# Reshaping a nanobody interface with a DNA polymerase III alpha domain

The target, a DNA polymerase III subunit alpha C-terminal domain-containing protein from unclassified Candidatus Omnitrophota: MDEVQSRFTRAISIDLQTAGLEIDTLKQIQQILVNHRGKTPVYINFRDHQGKAAVINSGDRFRVVASDTLMLELEKIAGENSVKIT

The starting nanobody: QVQLQESGGGLVQAGGSLRLSCVASGRIDSGNIDVWFRQAPGKERKFVAAILGELTIYAESVKGRFTISRDNAKNTVHLQMNSLKPEDTAVYYCHSFDFFTFEDYWGKGTQVTVSS

Computed backbone of the complex, before any changes:
């Protein structure tokens, strides 16, 4: 994680493929996020292999600390390179 | 406050079909994930299918036989169940899940019984 990018982070984006996705995976992601509350909003991007997509955005309702620890915890569940910062 | 009401359960022979409905009343956020679960006697509640927008997700055990859909105008989620097996016998619950508020809404369940 680039320290300069972390300083200017406006959101965390989590990319999830719908193939093989289970509701328990979503619950696990929720638990990770709740343990890292902070100031950065979260986007979750769902995609299928036909290119259809849906996005949910936490807005002001829920925010996290955009840390390397959070990114690593999320990637363990959501997959390698699934988590990005903006 | 959201209240969910299932309907469409019943007794059906193996190979038959049923269509379940779940009507939501009250406030519904557009970003909710709507889910069907089922619970057989003495077993844990298990995931069946989910819908978010145009995206659908199915448990492997029902893929190809069950279809989840949503009628946004009526705040209703449906589960079309075809090629039913005795193993599909369970109470079916609808569930609406707001990812960021941690609020879970559950229906009271509708019994589906598939006889051989």
């Amino acid at each position: 994680m680039d320290e300069v990018q972390s300083r200017f982070t406006r959101a965390i984006s989590i990319d999830l493929q719908t193939a093989g996705l289970e509701i328990d995976t979503l619950k696990q992601i929720q638990q990770i996020l709740v343990n890292h509350r902070g100031k950065t909003p979260v986007y979750i991007n769902f995609r299928d292999h036909q290119g259809k997509a849906a996005v949910i955005n936490s807005g002001d309702r829920f925010r996290v600390v955009a840390s390397d620890t959070l990114m690593l915890e999320l990637e363990k569940i959501a997959g390698e390179n699934s988590v990005k910062i903006t | 406050q959201v209240q969910l009401q299932e309907s469409g359960g019943g007794l059906v022979q193996a190979g038959g079909s049923l269509r379940l409905s779940c009507v939501a009343s009250g406030r519904i956020d557009s970003g909710n994930i709507d889910v069907w679960f089922r619970q057989a006697p003495g077993k844990e509640r298990k995931f069946v299918a989910a819908i978010l927008g145009e995206l659908t997700i199915y448990a492997e055990s029902v893929k190809g036989r069950f279809t989840i859909s949503r009628d946004n105008a009526k705040n209703t989620v449906h589960l079309q169940m075809n090629s039913l097996k005795p193993e599909d016998t369970a109470v079916y619950y609808c569930h609406s899940f707001d990812f960021f508020t941690f609020e879970d809404y559950w229906g009271k369940g509708t019994q589906v019984t598939v006889s051989s």

The target's site combines a helical face (Ile23 to Leu33), strands (Val42 to Phe46 and Ala53 to Asn57) and loops bearing Thr18, Leu21, Ser58, Arg61 and Phe62. The binder's CDR2 lies against the strands, its CDR3 reaches between strands and helix, and its framework meets target Ile23. Numbering is sequential along each chain, with no antibody scheme applied.

All structures and effects on binding are computed predictions, not measurements. Each trial is compared with the baseline, the best design up to that point.

## Trial 1: G31Q

G31Q is predicted to stabilize the complex and enters the baseline. In CDR1, Gly31 only grazes target Ile56. Glutamine packs against it and hydrogen-bonds to both the backbone and side chain of target Asn57. These bonds probably outweigh the loss of the binder's contacts with target Lys27, including a salt bridge from Asp104.

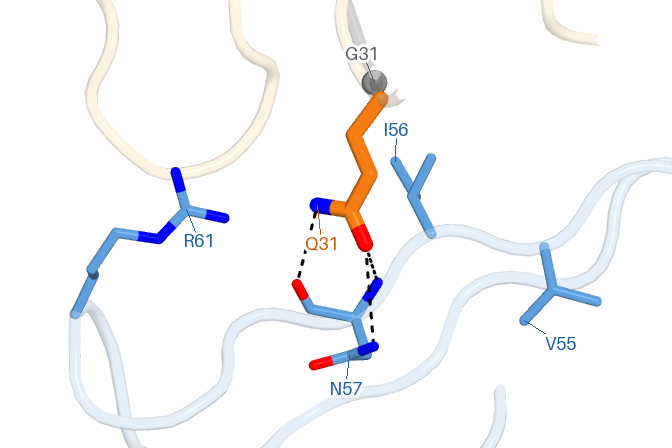
G31Q near target Ile56 and Asn57, with the old side chain gray, the new one orange and target residues blue. Only one of the repeated predictions is pictured each time, with dashes for its possible hydrogen bonds; the description keeps to bonds found in a majority of the models.

## Trial 2: F100G

F100G is predicted to bind far worse. The CDR3 ring of Phe100 sits among target Val42, Ile44, Ile56, Asn57, Ser58 and Phe62, a largely hydrophobic pocket. With glycine, no reliable binding position emerges, suggesting that the ring anchors the binder.

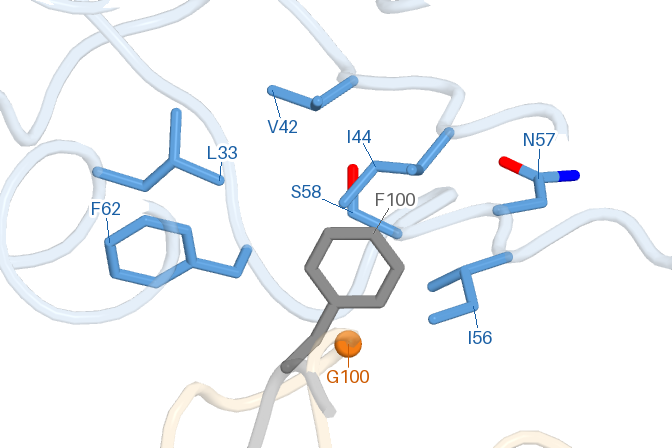
F100G beside target Val42, Ile44, Ile56 and Phe62.

## Trial 3: L52F + L55E + F100G

The predicted effect of L52F + L55E + F100G is strongly negative. In the baseline, both CDR2 leucines rest on target Phe46 and Ala54, but the variant cannot be placed with confidence. Since F100G does this alone, the trial says little about the CDR2 changes.

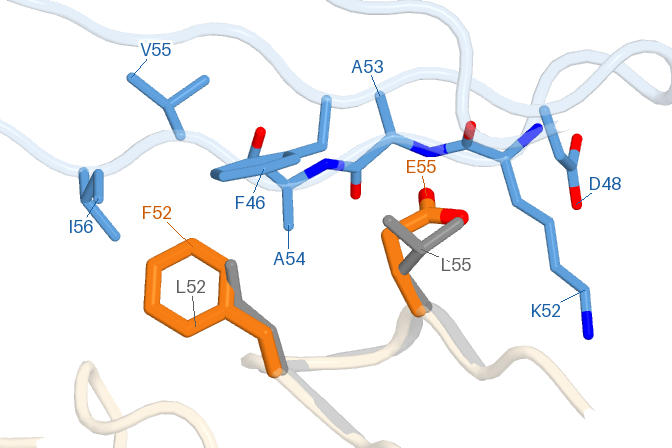
L52F and L55E near target Phe46 and Ala54, with the variant laid onto the earlier pose.

## Trial 4: E54D + F97L + F100L

E54D + F97L + F100L comes out behind in the prediction. In the binder, Asp54 gains a backbone hydrogen bond to target Lys52, while Leu97 gives up light contact with the helix. Leu100 reaches only target Ile56 and Ser58. An underfilled pocket is a plausible cause, though the changes are not separated.

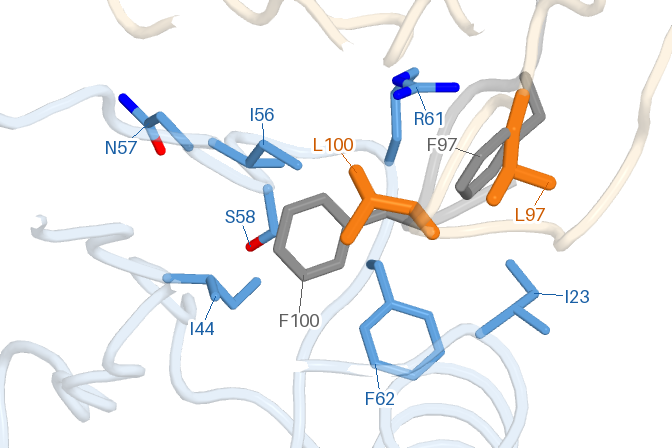
F97L and F100L with target Ile23, Ile56, Ser58 and Phe62.

## Trial 5: L55H

L55H is predicted to destabilize the complex sharply. Histidine hydrogen-bonds to the backbone of target Phe46 and Ala54, but loses leucine's packing on target Thr18, Phe46 and Lys52. Binder Gln31 also loses its bond to the side chain of target Asn57. Fitting the rigid ring may disturb the wider interface.

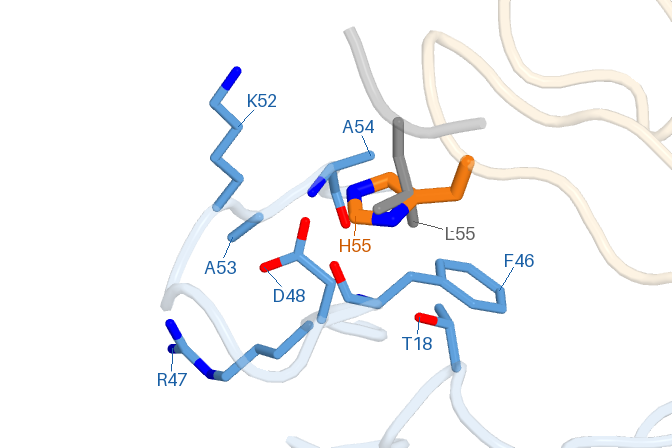
L55H among target Thr18, Phe46, Asp48 and Ala54.

## Trial 6: F100N

F100N is predicted to diminish binding greatly. Asparagine abandons the hydrophobic pocket and only skims the target loop from Ser58 to Phe62, while binder Asp98 loses its salt bridge to target Arg61. A small polar amide appears a poor substitute for the buried ring.

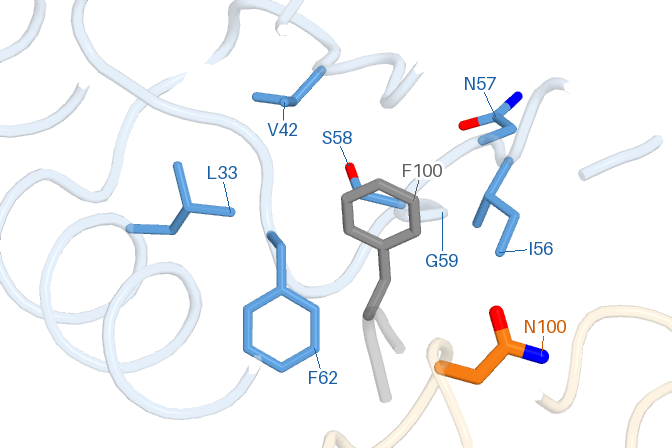
F100N near target Ile56, Ser58, Gly59 and Phe62.

## Trial 7: G53K

G53K is predicted to bind better and joins G31Q in the baseline. Gly53 in CDR2 has no lasting target contact, whereas lysine packs on target Ala54 and hydrogen-bonds to the backbone of target Val55. Binder Glu54 adds a backbone bond to target Lys52. The gain seems to come from engaging the strand, as no new salt bridge appears.

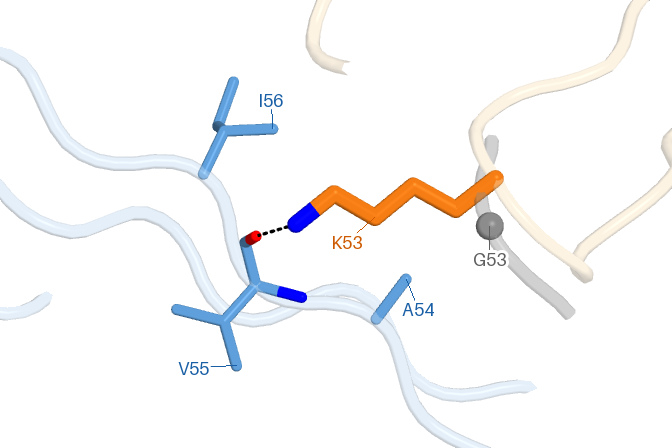
G53K alongside target Ala54, Val55 and Ile56.

## Trial 8: N32V + F102W + D104F

N32V + F102W + D104F falls far behind in the prediction. Binder position 32 stays clear of the target. In CDR3, Trp102 extends from target Gln30 to Leu33, Ile44 and Phe62, and Phe104 newly covers target Ile23 and Lys27. However, binder Phe47 loses target Ile23 and binder Phe99 loses target Ile29, so the added bulk may displace existing packing.

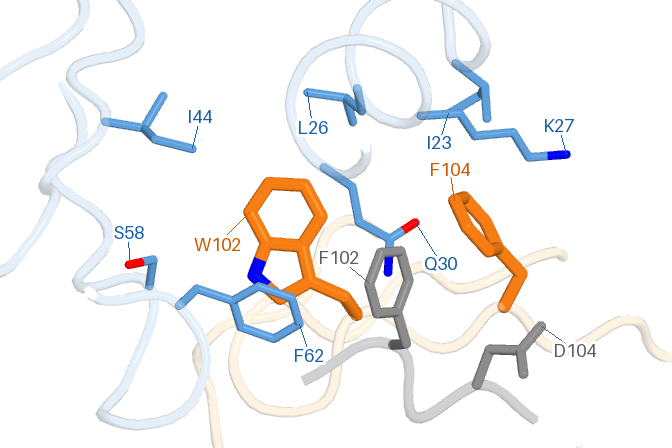
F102W and D104F with target Ile23, Lys27, Gln30 and Phe62.

## Trial 9: I33E + L55F + I57F

I33E + L55F + I57F is predicted to bind much worse. Binder Phe55 keeps leucine's partners and adds target Thr18, while binder Phe57 moves from Thr18 to target Leu21 and Ile23. Glu33, in CDR1, brings a charge near hydrophobic target Ile23 and Leu26. That could be costly, but the contacts identify no single cause.

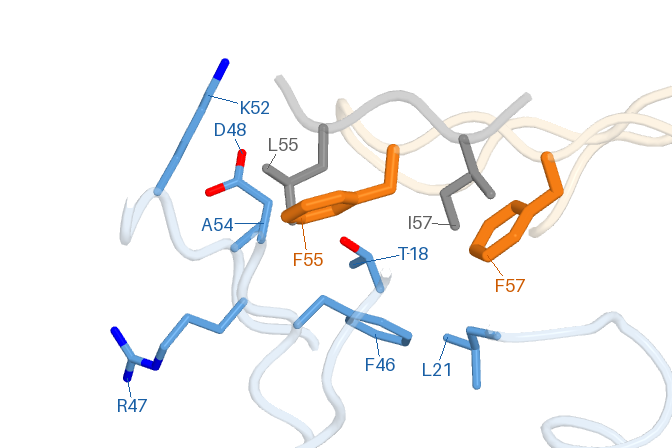
L55F and I57F near target Thr18, Leu21 and Phe46.

## Trial 10: L52S

For L52S, the predicted effect is strongly negative. Binder Leu52 packs on target Phe46 and Ile56, and serine holds neither. Its neighbors Lys53 and Glu54 lose their hydrogen bonds to the target as well, suggesting that a hydrophobic residue here seats the whole CDR2 loop.

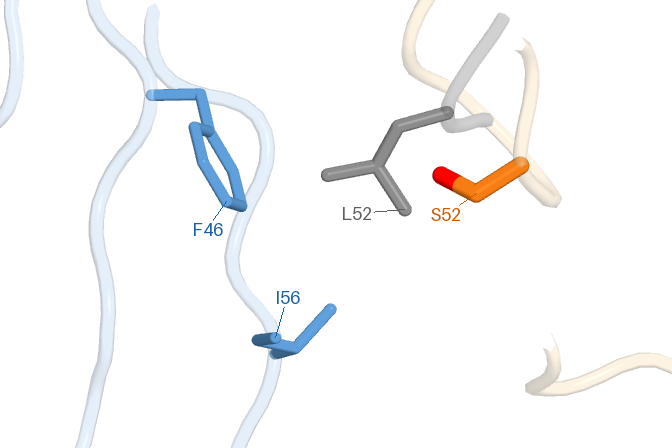
L52S opposite target Phe46 and Ile56.

## Trial 11: D29E

D29E leaves predicted binding essentially unchanged, and the baseline stands. Asp29 in CDR1 forms a salt bridge with target Arg61 that the longer glutamate does not maintain. This bridge therefore seems dispensable, perhaps because binder Asp98 pairs with the same arginine.

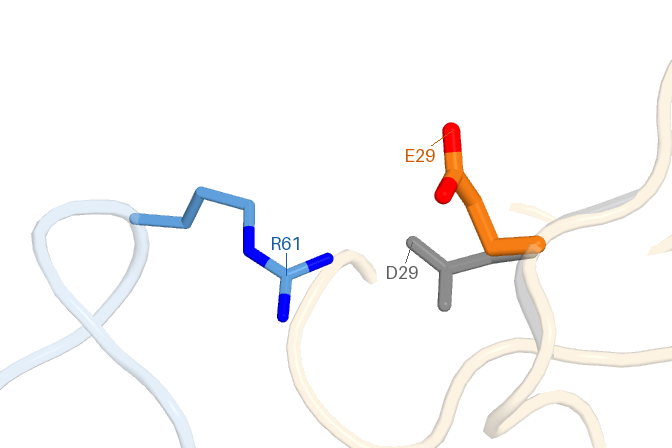
D29E with target Arg61.

## Trial 12: F100G

F100G, now on the baseline containing Lys53, is predicted to destabilize the complex severely. Glycine merely brushes target Arg61 and Phe62, and binder Phe99 loses its packing on target Ile29 and its backbone bond to target Gln30. The added CDR2 contacts apparently cannot make up for an empty pocket.

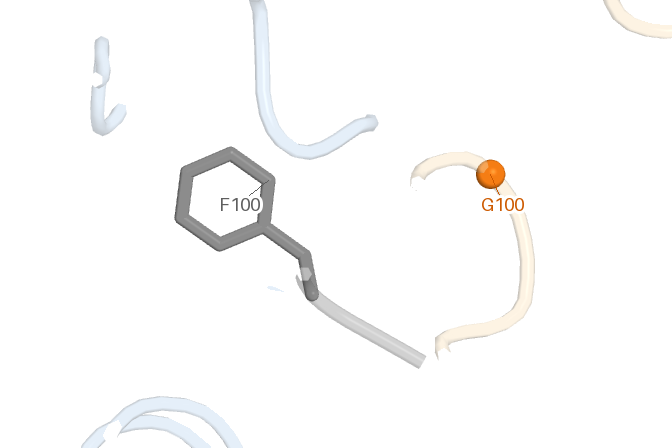
F100G with the old binder laid onto the new pose, where no target residue is close enough to be drawn.

## Trial 13: L52I

L52I comes out about level in the prediction and is not adopted. Isoleucine loses target Ile56 but keeps target Phe46, and the CDR2 hydrogen bonds survive. Set beside L52S, this suggests that hydrophobic contact with Phe46 matters more than the side chain's exact branching.

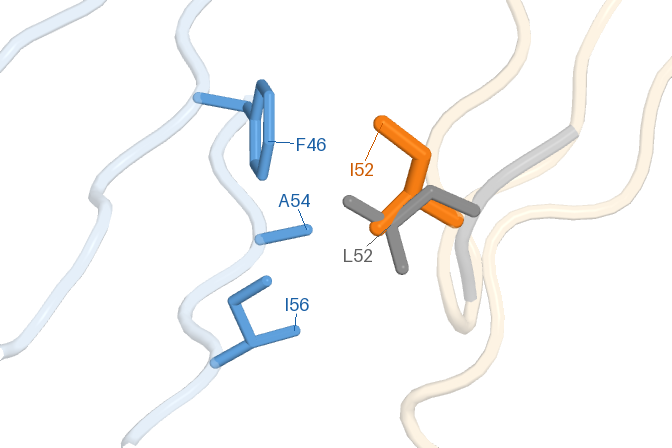
L52I near target Phe46, Ala54 and Ile56.

## Trial 14: L52I + L55S + F102Y

L52I + L55S + F102Y is predicted to boost binding, and all three changes enter the baseline. Binder Ile52 stays on target Phe46, while Ser55 trades leucine's broad packing for a hydrogen bond to that residue's backbone. Binder Tyr102 keeps target Gln30 and exchanges Val34 for Lys27, and Phe100 gains a backbone bond to Gln30.

Serine may fit the strand edge more easily than histidine, and tyrosine suits polar neighbors on the helix. L52I was neutral alone, but the credit cannot be divided further.

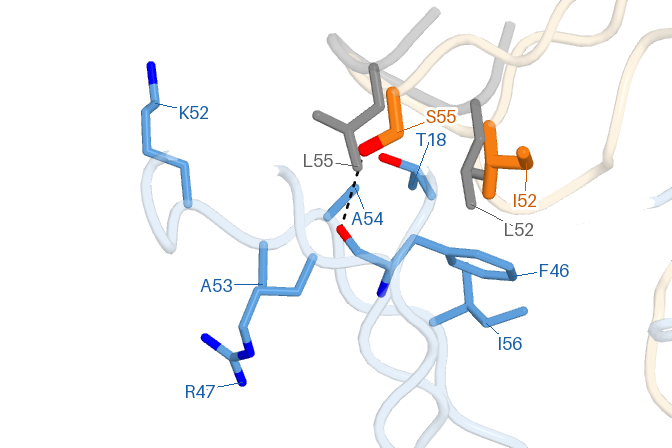
L52I and L55S beside target Phe46, Lys52 and Ala54.

## Trial 15: D98W

D98W is predicted to diminish binding substantially. Tryptophan packs on target Arg61 and makes a backbone bond to target Gln30, but forfeits aspartate's salt bridge. The bonds from binder Gln31 to the target Asn57 side chain and from binder Phe100 to Gln30 also disappear. Although binder Asp29 now pairs with Arg61, a compact acid seems better suited to position 98.

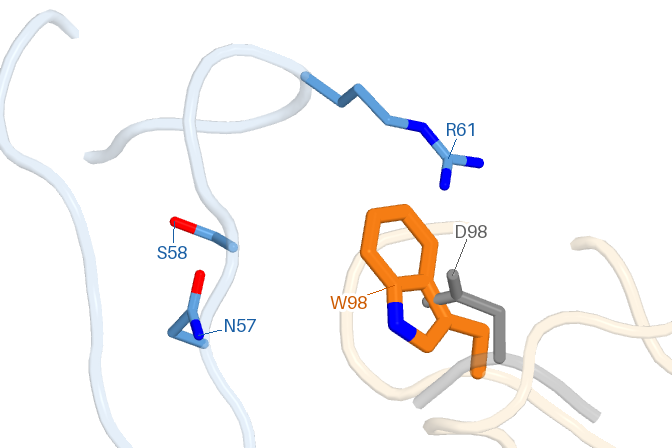
D98W near target Asn57, Ser58 and Arg61.

## Trial 16: S55L + Y102W + D104F

S55L + Y102W + D104F comes out well behind in the prediction, and the binder shifts on the target. Binder Leu55 replaces serine's hydrogen bond with packing. Trp102 reaches target Ile44, Ser58 and Phe62, which line the pocket for Phe100, while Phe104 takes up target Ile23 and binder Phe47 loses it. As in trial 8, the two large rings may crowd the interface, though neither is tested alone.

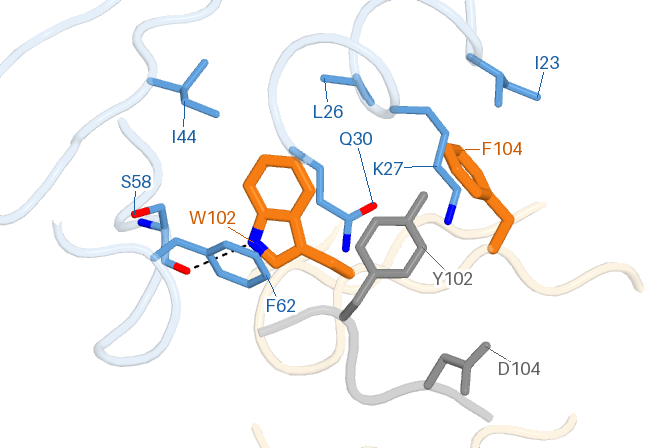
Y102W and D104F with target Ile23, Lys27, Ile44 and Phe62.

## Trial 17: S55N + T101V + Y102L

S55N + T101V + Y102L is predicted to bind far worse. Binder Asn55 preserves the bond to the target Phe46 backbone, and Leu102 swaps target Lys27 for Val34. Binder Val101 gains a backbone bond to target Gln30 as Phe100 loses its own, and Gln31 releases the target Asn57 side chain. A rearranged CDR3 could be responsible, but no change is isolated.

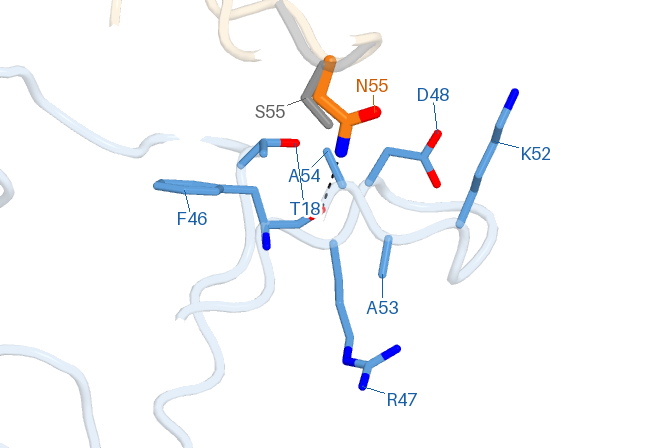
S55N near target Phe46, Asp48 and Ala54.

## The final design

The best design comes from trial 14. It carries G31Q + L52I + G53K + L55S + F102Y and is predicted to bind far better than the starting nanobody, with a confidently modelled interface.

Its sequence: QVQLQESGGGLVQAGGSLRLSCVASGRIDSQNIDVWFRQAPGKERKFVAAIIKESTIYAESVKGRFTISRDNAKNTVHLQMNSLKPEDTAVYYCHSFDFFTYEDYWGKGTQVTVSS

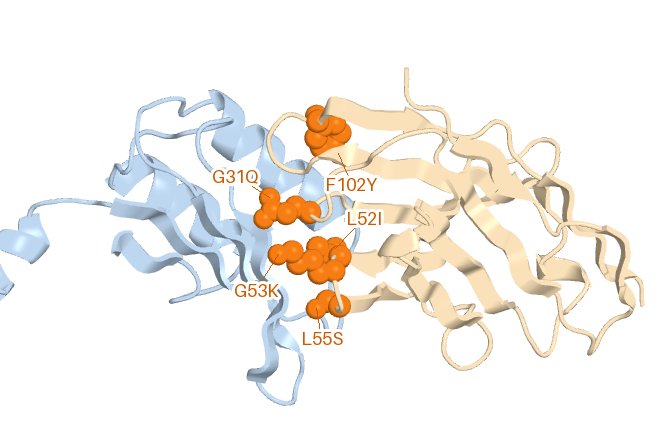
The final complex, with the target pale blue, the binder pale orange and side chains that differ from the start as orange spheres.

## What this target wants from a binder

The predictions favor a hydrophobic CDR3 core. Binder Phe100 fills the pocket formed by target Val42, Ile44, Ile56 and Phe62, and every variant replacing it falls behind. Binder Phe99, never varied, spans helix and strands. Position 52 needs an aliphatic side chain, leucine or isoleucine, on target Phe46.

Around this core, the predictions favor well-placed polar groups on the binder: Gln31 at target Asn57, Lys53 at the target Val55 backbone and Asp98 at target Arg61. Ser55 at the target Phe46 backbone and Tyr102 at target Lys27 and Gln30 are supported only in combination.

They disfavor small or polar residues at binder position 100, serine at 52, histidine at 55 and tryptophan at 98. Designs pairing Trp102 with Phe104 also fare poorly. New contacts are no guarantee of a predicted gain, particularly when they come at the expense of established ones.